# Antibody replacements against a ClpS core domain protein

Our target is the adaptor protein ClpS core domain-containing protein from a Bacteroidales bacterium.

Target sequence: MGDIYGESNPEEVSCIDSLSEEGNELILFNDNIHTFEYVIDCLVAICSLSYEQASNCAYIVDRKGLCTVKHGSYDELLVMYHALVEKDLKVEIR

Starting antibody Fv, numbered sequentially along each chain: VH: QVQLQESGPGLVAPSQSLSITCTVSGFSLDDYFVNWVRQPPGKGLEWLGMIGARGNTNYNSALKSRLSISKDNSKSQVFLKMNSLHTDDTARYYCARMDVVVLPYWGQGTTVTVSS VL: DIVLTQSPASLSASVGETVTITCRASGNVYKGLAWYQQKQGKSPQLLVYYADKLKDGVPSRFSGSGSGTQYSLKINSLQPDDFGSYYCQHHGWSSTFGGGTKLEIK

A model of the two together, with the target as the first chain:
Amino acid sequence: MGDIYGESNPEEVSCIDSLSEEGNELILFNDNIHTFEYVIDCLVAICSLSYEQASNCAYIVDRKGLCTVKHGSYDELLVMYHALVEKDLKVEIR
Amino acid sequence: QVQLQESGPGLVAPSQSLSITCTVSGFSLDDYFVNWVRQPPGKGLEWLGMIGARGNTNYNSALKSRLSISKDNSKSQVFLKMNSLHTDDTARYYCARMDVVVLPYWGQGTTVTVSS
Amino acid sequence: DIVLTQSPASLSASVGETVTITCRASGNVYKGLAWYQQKQGKSPQLLVYYADKLKDGVPSRFSGSGSGTQYSLKINSLQPDDFGSYYCQHHGWSSTFGGGTKLEIK
Repeated sequence: MGDIYGESNPEEVSCIDSLSEEGNELILFNDNIHTFEYVIDCLVAICSLSYEQASNCAYIVDRKGLCTVKHGSYDELLVMYHALVEKDLKVEIR
Repeated sequence: QVQLQESGPGLVAPSQSLSITCTVSGFSLDDYFVNWVRQPPGKGLEWLGMIGARGNTNYNSALKSRLSISKDNSKSQVFLKMNSLHTDDTARYYCARMDVVVLPYWGQGTTVTVSS
Repeated sequence: DIVLTQSPASLSASVGETVTITCRASGNVYKGLAWYQQKQGKSPQLLVYYADKLKDGVPSRFSGSGSGTQYSLKINSLQPDDFGSYYCQHHGWSSTFGGGTKLEIK
């Protein structure tokens, strides 16, 4: 019996804070492992960001340690979350 | 054991609405997404849309204006509604459970014929 | 939306042959691609996910490959049970299927 989109605790990851039912955020964290180009490509492909938006997010992550890369419904962001985790990127849904 | 079963009207007149129910067992709709896919006779698979564990939906952009997907977790049922039917909406309609991002479990499908 | 173009639309092959079916995406899908087999009168069955990962229980004569916009499903040493239709799918929050490839056994 599988769980919803990966590990048994996706709700635990997304519920660091008591989130509202709307306005969820997908947050990317700095990992100091992946190149800017790798991160940008993943954000463009998985989160449908423009190259400029993805570049800005990668820059912010590098300088501030984290960046909100997408807003959306929980279910939409969960699909993106799993795809980014498959790319070995550190993400959370808030 | 994971099972999905579609139940629909069989024959529907053009311009009317289609309602299909997907009844699931062996898993909770609170934990899994369900997708709807159709297949016209002799043709390929066409994704219609999905409903997520928390009830959020997304639809095939070409059909979005005519589609509505909803569910009732307490009855283990997912509902597909399609308005303004045309004869080319004749197809076998499937529901499928989404595991992560793929569809390993499908119902047997139900055939809907749109004809005068 | 991503458009997937499969080729060939149909092919005939003999038992024991090796065939390759291709799926071209209108944009980079970063291996977010699955393959399904559909036998006559049956529901689709998942074969491959994330472009090259074989679903448990699928024979190893099936393999997927590709990156970017170009993806392939290879079937080594065809068996009688392999005839039917094959579909690629771009998986995600918005999903699409390729047009299908009908494989007929001579």

Every structure and binding effect here is inferred by computation, and none has been measured.

## VH M98V

Relative to the starting antibody, our first working design, VH M98V is predicted to bind worse. Met98, in CDR-H3, only grazes target Val79, and the shorter valine makes no lasting contact. That small loss of reach may matter, so we keep methionine.

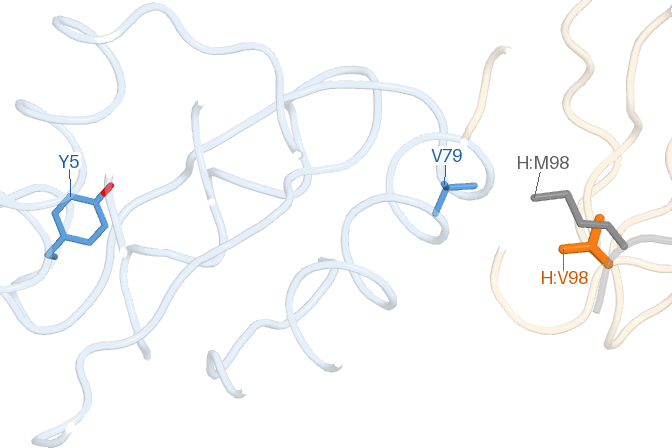
VH M98V near target Tyr5 and Val79, with the old side chain gray, the new one orange and target residues blue. Only one of the repeated predictions is pictured each time, with dashes for its possible hydrogen bonds; the text goes by what most predictions agree on, which may be fewer bonds.

## VH G52F

Next comes VH G52F, predicted to be a far worse binder. Gly52, in CDR-H2, just brushes target Asp75, and the mutant cannot be placed reliably on the target. The neighboring loop backbone hydrogen-bonds to Asp75, so there may be no room for a ring.

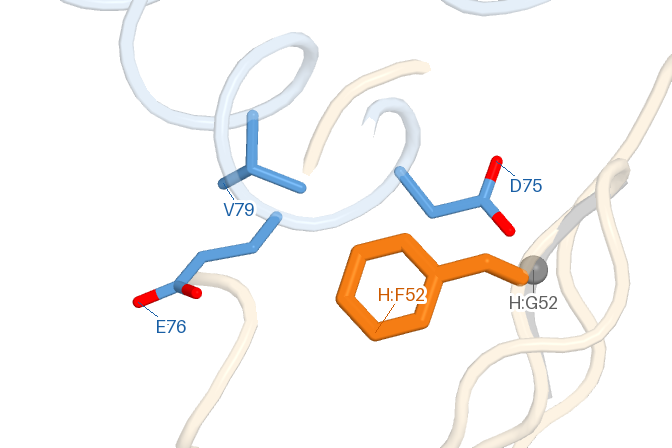
VH G52F overlaid on the earlier design's pose, with target Asp75, Glu76 and Val79.

## VH F33V/N56T/R97Y/V100I

If the binder takes on VH F33V/N56T/R97Y/V100I, its engagement is expected to be severely impaired. In the working design, VH Phe33 rests on target Asp75, Leu78 and Val79, VH Asn56 hydrogen-bonds to Asp75, and VH Val100 touches His82. VH Arg97 has no stable contact. The mutant yields no dependable complex. Losing the phenylalanine ring is a plausible cause, but any of the four replacements could contribute.

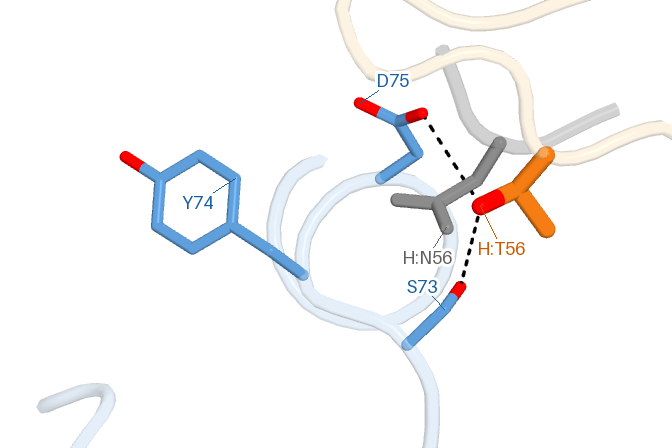
VH N56T with target Ser73, Tyr74 and Asp75.

## VH V100N

The VH V100N mutation is predicted to leave affinity about the same. Like valine, asparagine at this CDR-H3 position lies against target His82, and it adds a hydrogen bond to it. Perhaps the cost of taking an amide out of water cancels that gain. Valine stays.

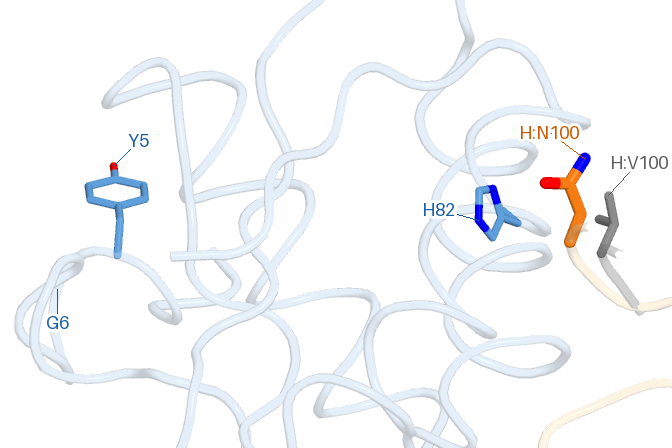
VH V100N with target Tyr5, Gly6 and His82.

## VH R97S

Relative to the working design, VH R97S is predicted to bind better. Neither residue holds a contact with the target, and VL Tyr30 even loses its backbone hydrogen bond to target Lys87. The contacts don't explain this gain. We carry the serine forward.

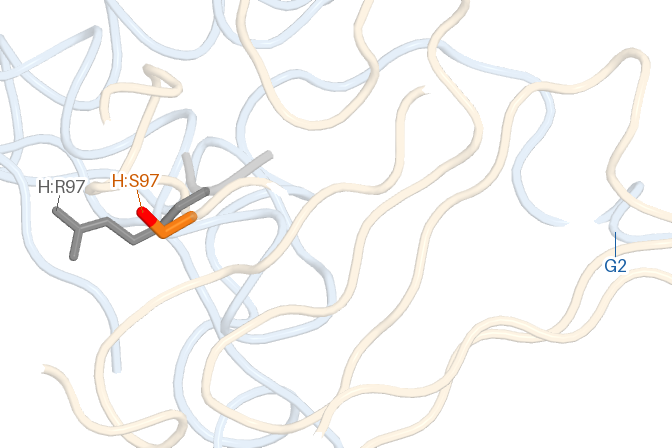
VH R97S with target Gly2.

## VH F33L/VL Y50R

With VH F33L/VL Y50R, we have what is predicted to be a far worse binder. Two rings go at once: VH Phe33 from the helical patch of target Asp75, Leu78 and Val79, and VL Tyr50 from target Glu86. No trustworthy binding arrangement emerges, and this mutant cannot tell us which loss matters more.

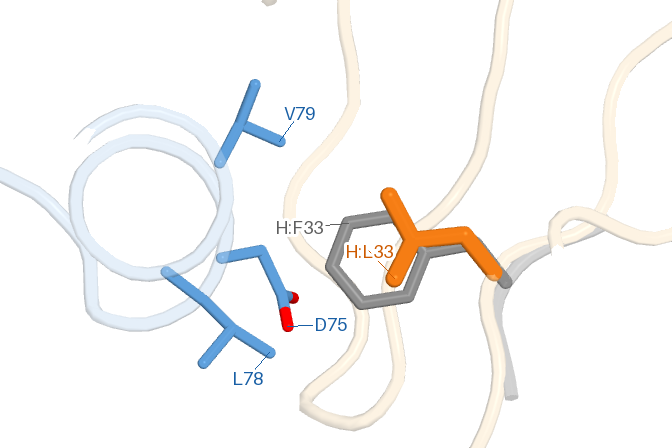
VH F33L with target Asp75, Leu78 and Val79.

## VH N56G/VL Y30L

If the binder takes on VH N56G/VL Y30L, its engagement is expected to be greatly enhanced. VH Gly56 keeps a backbone hydrogen bond to target Asp75 but gives up asparagine's other contacts. In CDR-L1, Tyr30 is by now resting only on target Ala45. Leucine adds Cys42 and recovers the backbone hydrogen bond to Lys87.

A compact hydrophobic side chain may fit well against these small helical residues, although we cannot separate the two replacements. Both enter the working design.

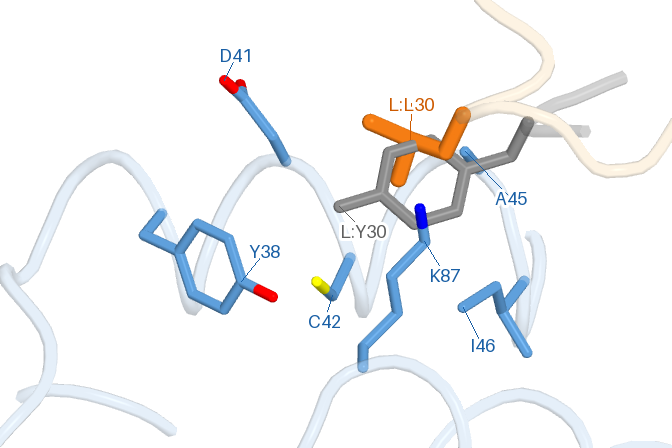
VL Y30L with target Tyr38, Asp41, Cys42, Ala45, Ile46 and Lys87.

## VH G56N/V100I/VL Y49R/S95T

The VH G56N/V100I/VL Y49R/S95T combination is predicted to boost affinity. VH Asn56 returns, again nestling against target Ser73 and Asp75 and regaining a hydrogen bond to the Asp75 backbone. VH Ile100, one carbon larger than valine, reaches hydrophobic Leu78 and Val79 as well as His82. VL positions 49, in the framework, and 95, in CDR-L3, have no persistent contact before or after.

The added VH contacts offer a reasonable explanation, though no replacement is isolated. We keep all four.

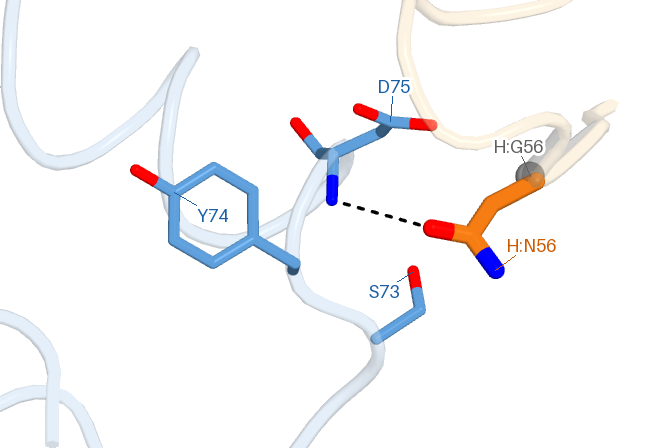
VH G56N with target Ser73, Tyr74 and Asp75.

## VH R54E/I100L

Relative to the working design, VH R54E/I100L is predicted to bind worse. VH Glu54 preserves arginine's contact with target Tyr74 and its backbone hydrogen bond to Asp75, but brings negative charge near that aspartate. VH Leu100, branched differently from isoleucine, keeps only His82. Either change could outweigh a new contact between VL Leu30 and target Asp41. We keep neither.

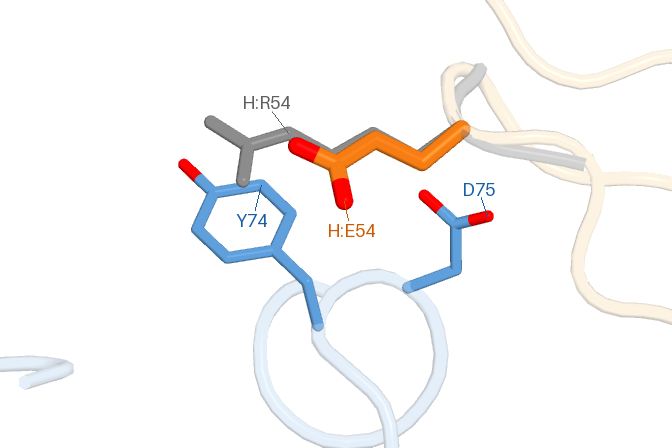
VH R54E with target Tyr74 and Asp75.

## VH R54H/VL L30W/Y50R/G92S

Now take VH R54H/VL L30W/Y50R/G92S, modelled as a far worse binder. VH His54 retains arginine's contacts, and VL Ser92, like glycine, scarcely meets target Val79. VL Trp30 trades Ala45 for packing against Asp41 and Lys87, while VL Arg50 only skims Glu86.

The antibody shifts on the target. VH Ile100 and VL Trp93 both lose Val79, and VL Lys53 loses a salt bridge to Glu86. The damage seems spread across the interface, and we set this mutant aside.

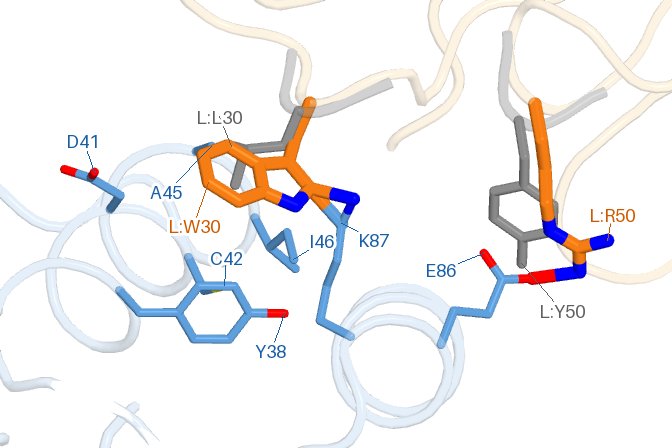
VL L30W/Y50R with target Tyr38, Asp41, Cys42, Ala45, Ile46, Glu86 and Lys87.

## VH N56T/VL L30F

If the binder takes on VH N56T/VL L30F, its engagement is predicted to be badly impaired. VH Thr56 hydrogen-bonds to target Ser73 and Asp75, though it lacks asparagine's bond to the Asp75 backbone. VL Phe30 leaves Ala45 and leans on Tyr38 and Lys87, still touching Cys42. Meanwhile, VH Ile100 loses Leu78 and Val79. So changes at two sites may unseat a hydrophobic contact at a third, and we discard both.

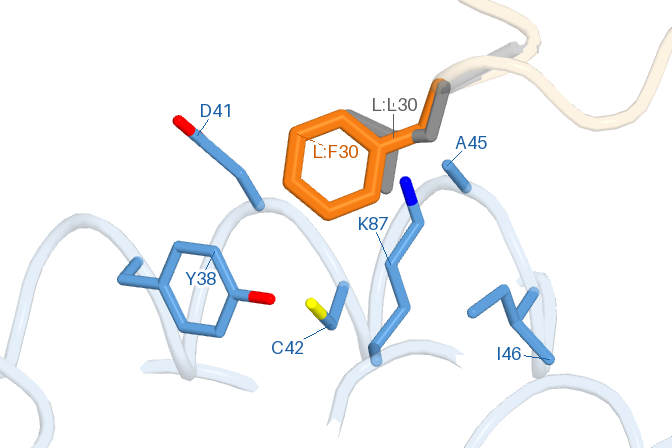
VL L30F with target Tyr38, Asp41, Cys42, Ala45, Ile46 and Lys87.

## VL W93D

The VL W93D mutation is expected to compromise affinity severely. Trp93, in CDR-L3, spreads over target Asp75, Glu76 and Val79, whereas the mutant has no reliably modelled complex. Aspartate removes a broad ring and puts negative charge beside two acids, and either could hurt.

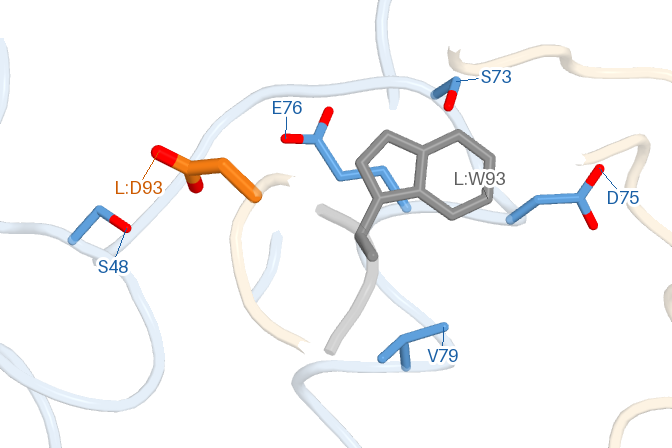
VL W93D overlaid on the earlier design's pose, with target Ser73, Asp75, Glu76 and Val79.

## VL Y50R

Relative to the working design, VL Y50R is predicted to bind far worse. Tyr50, in CDR-L2, lies against target Glu86. You might expect arginine to pair with that acid, yet no convincing complex forms. VL Lys53 already supplies a positive partner, so position 50 may be needed for its flat ring. This replacement alone could account for both earlier setbacks that included it.

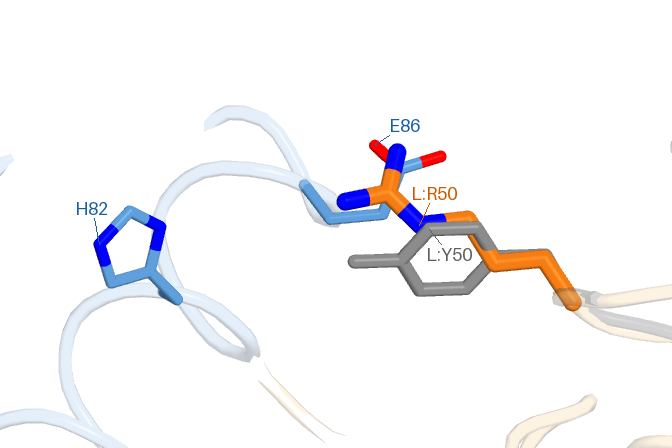
VL Y50R overlaid on the earlier design's pose, with target His82 and Glu86.

## VL W93G

VL W93G gives us what is computed to be a far worse binder. The side chain covering target Asp75, Glu76 and Val79 is gone, and the mutant's placement is uncertain. Glycine adds no charge, so repulsion need not explain the aspartate result. The common thread appears to be loss of tryptophan's packing.

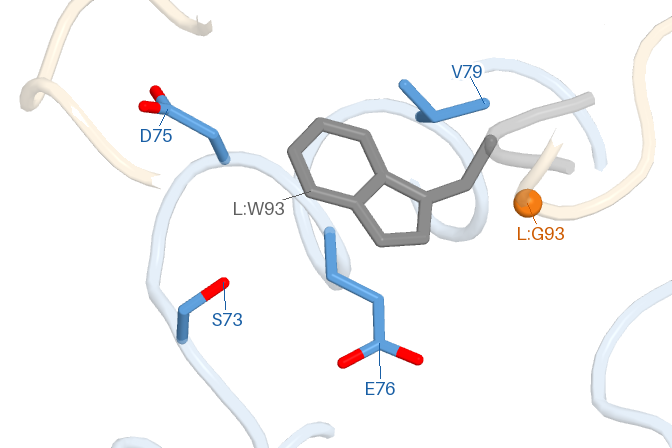
VL W93G overlaid on the earlier design's pose, with target Ser73, Asp75, Glu76 and Val79.

## VL N28Y/L30F/Y50L/G92D

If the binder takes on VL N28Y/L30F/Y50L/G92D, its engagement is expected to be much weaker. Tyr28 loses asparagine's faint contact with target Ala45. Phe30 touches Asp41, Cys42 and Lys87, but gives up Ala45 and the backbone hydrogen bond. Leu50 still meets Glu86, and Asp92 remains marginal at Val79.

Elsewhere, VH Ile100 loses Leu78 and Val79, and the VL Lys53 salt bridge breaks. This mutant and the two earlier ones replacing VL Leu30 with a ring all loosen VH Ile100, though each carries other changes. The working design stands.

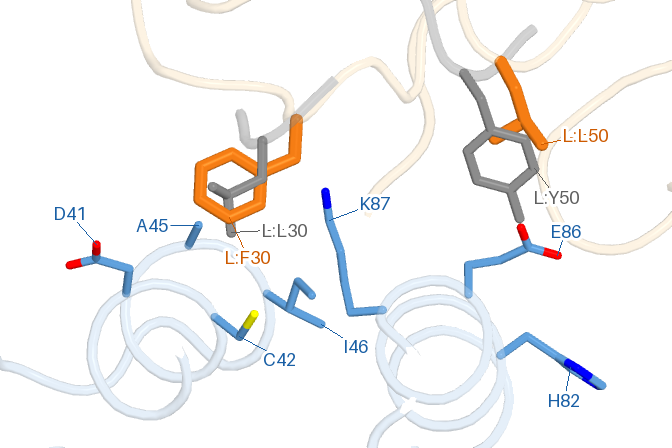
VL L30F/Y50L with target Asp41, Cys42, Ala45, Ile46, His82, Glu86 and Lys87.

## VH G52D/VL L30R/R49Y/W93D

The VH G52D/VL L30R/R49Y/W93D combination is predicted to cut affinity sharply. It puts an acid near target Asp75, swaps the leucine on Cys42 and Ala45 for a charged residue, reverts a framework position with no stable contact, and removes the tryptophan. No credible complex results. Since VL W93D does this by itself, we learn little about the other three.

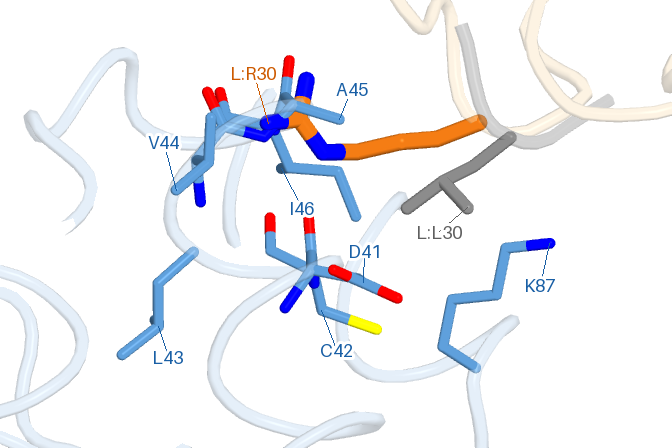
VL L30R overlaid on the earlier design's pose, with target Asp41, Cys42, Ala45, Ile46 and Lys87.

## What this target wants

The best design carries VH R97S/V100I and VL Y30L/Y49R/S95T. It is predicted to bind far better than the starting antibody, with a confidently modelled interface.

Its sequence: VH: QVQLQESGPGLVAPSQSLSITCTVSGFSLDDYFVNWVRQPPGKGLEWLGMIGARGNTNYNSALKSRLSISKDNSKSQVFLKMNSLHTDDTARYYCASMDIVVLPYWGQGTTVTVSS VL: DIVLTQSPASLSASVGETVTITCRASGNVLKGLAWYQQKQGKSPQLLVRYADKLKDGVPSRFSGSGSGTQYSLKINSLQPDDFGSYYCQHHGWSTTFGGGTKLEIK

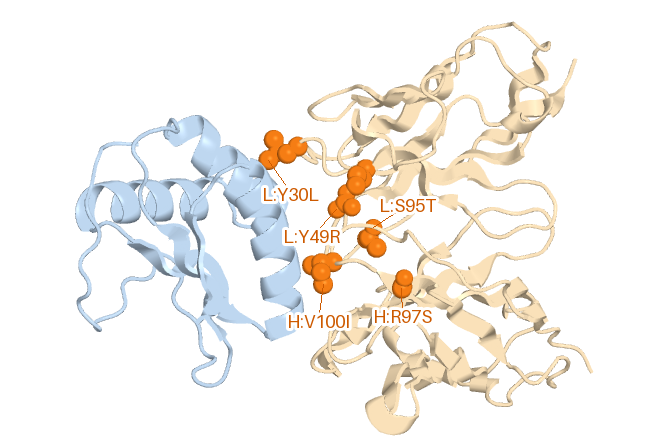
The final complex, with the target pale blue, the binder pale orange and side chains that differ from the start as orange spheres.

The predictions favor broad hydrophobic cover of the target helix around Leu78 and Val79, supplied by aromatic VH Phe33 and VL Trp93 together with VH Ile100, which also reaches His82. Target Asp75 takes hydrogen bonds from the backbone of VH residues 53 to 56. In that loop, the favored design has glycine at 52, arginine at 54 against Tyr74, and asparagine at 56.

At target Glu86, the predictions favor the VL Tyr50 ring alongside the positive charge of VL Lys53. At Cys42 and Ala45, they lean toward compact VL Leu30, whose backbone bonds to Lys87. They also prefer serine to arginine at VH 97, for reasons the contacts leave open.

They argue against bulk at VH 52, valine in place of VH Met98, arginine at VL 50 and stripping away VL Trp93. More tentatively, since these changes never come alone, they discourage shrinking VH Phe33, putting an acid at VH 54 or leucine at VH 100, and placing large rings at VL 30.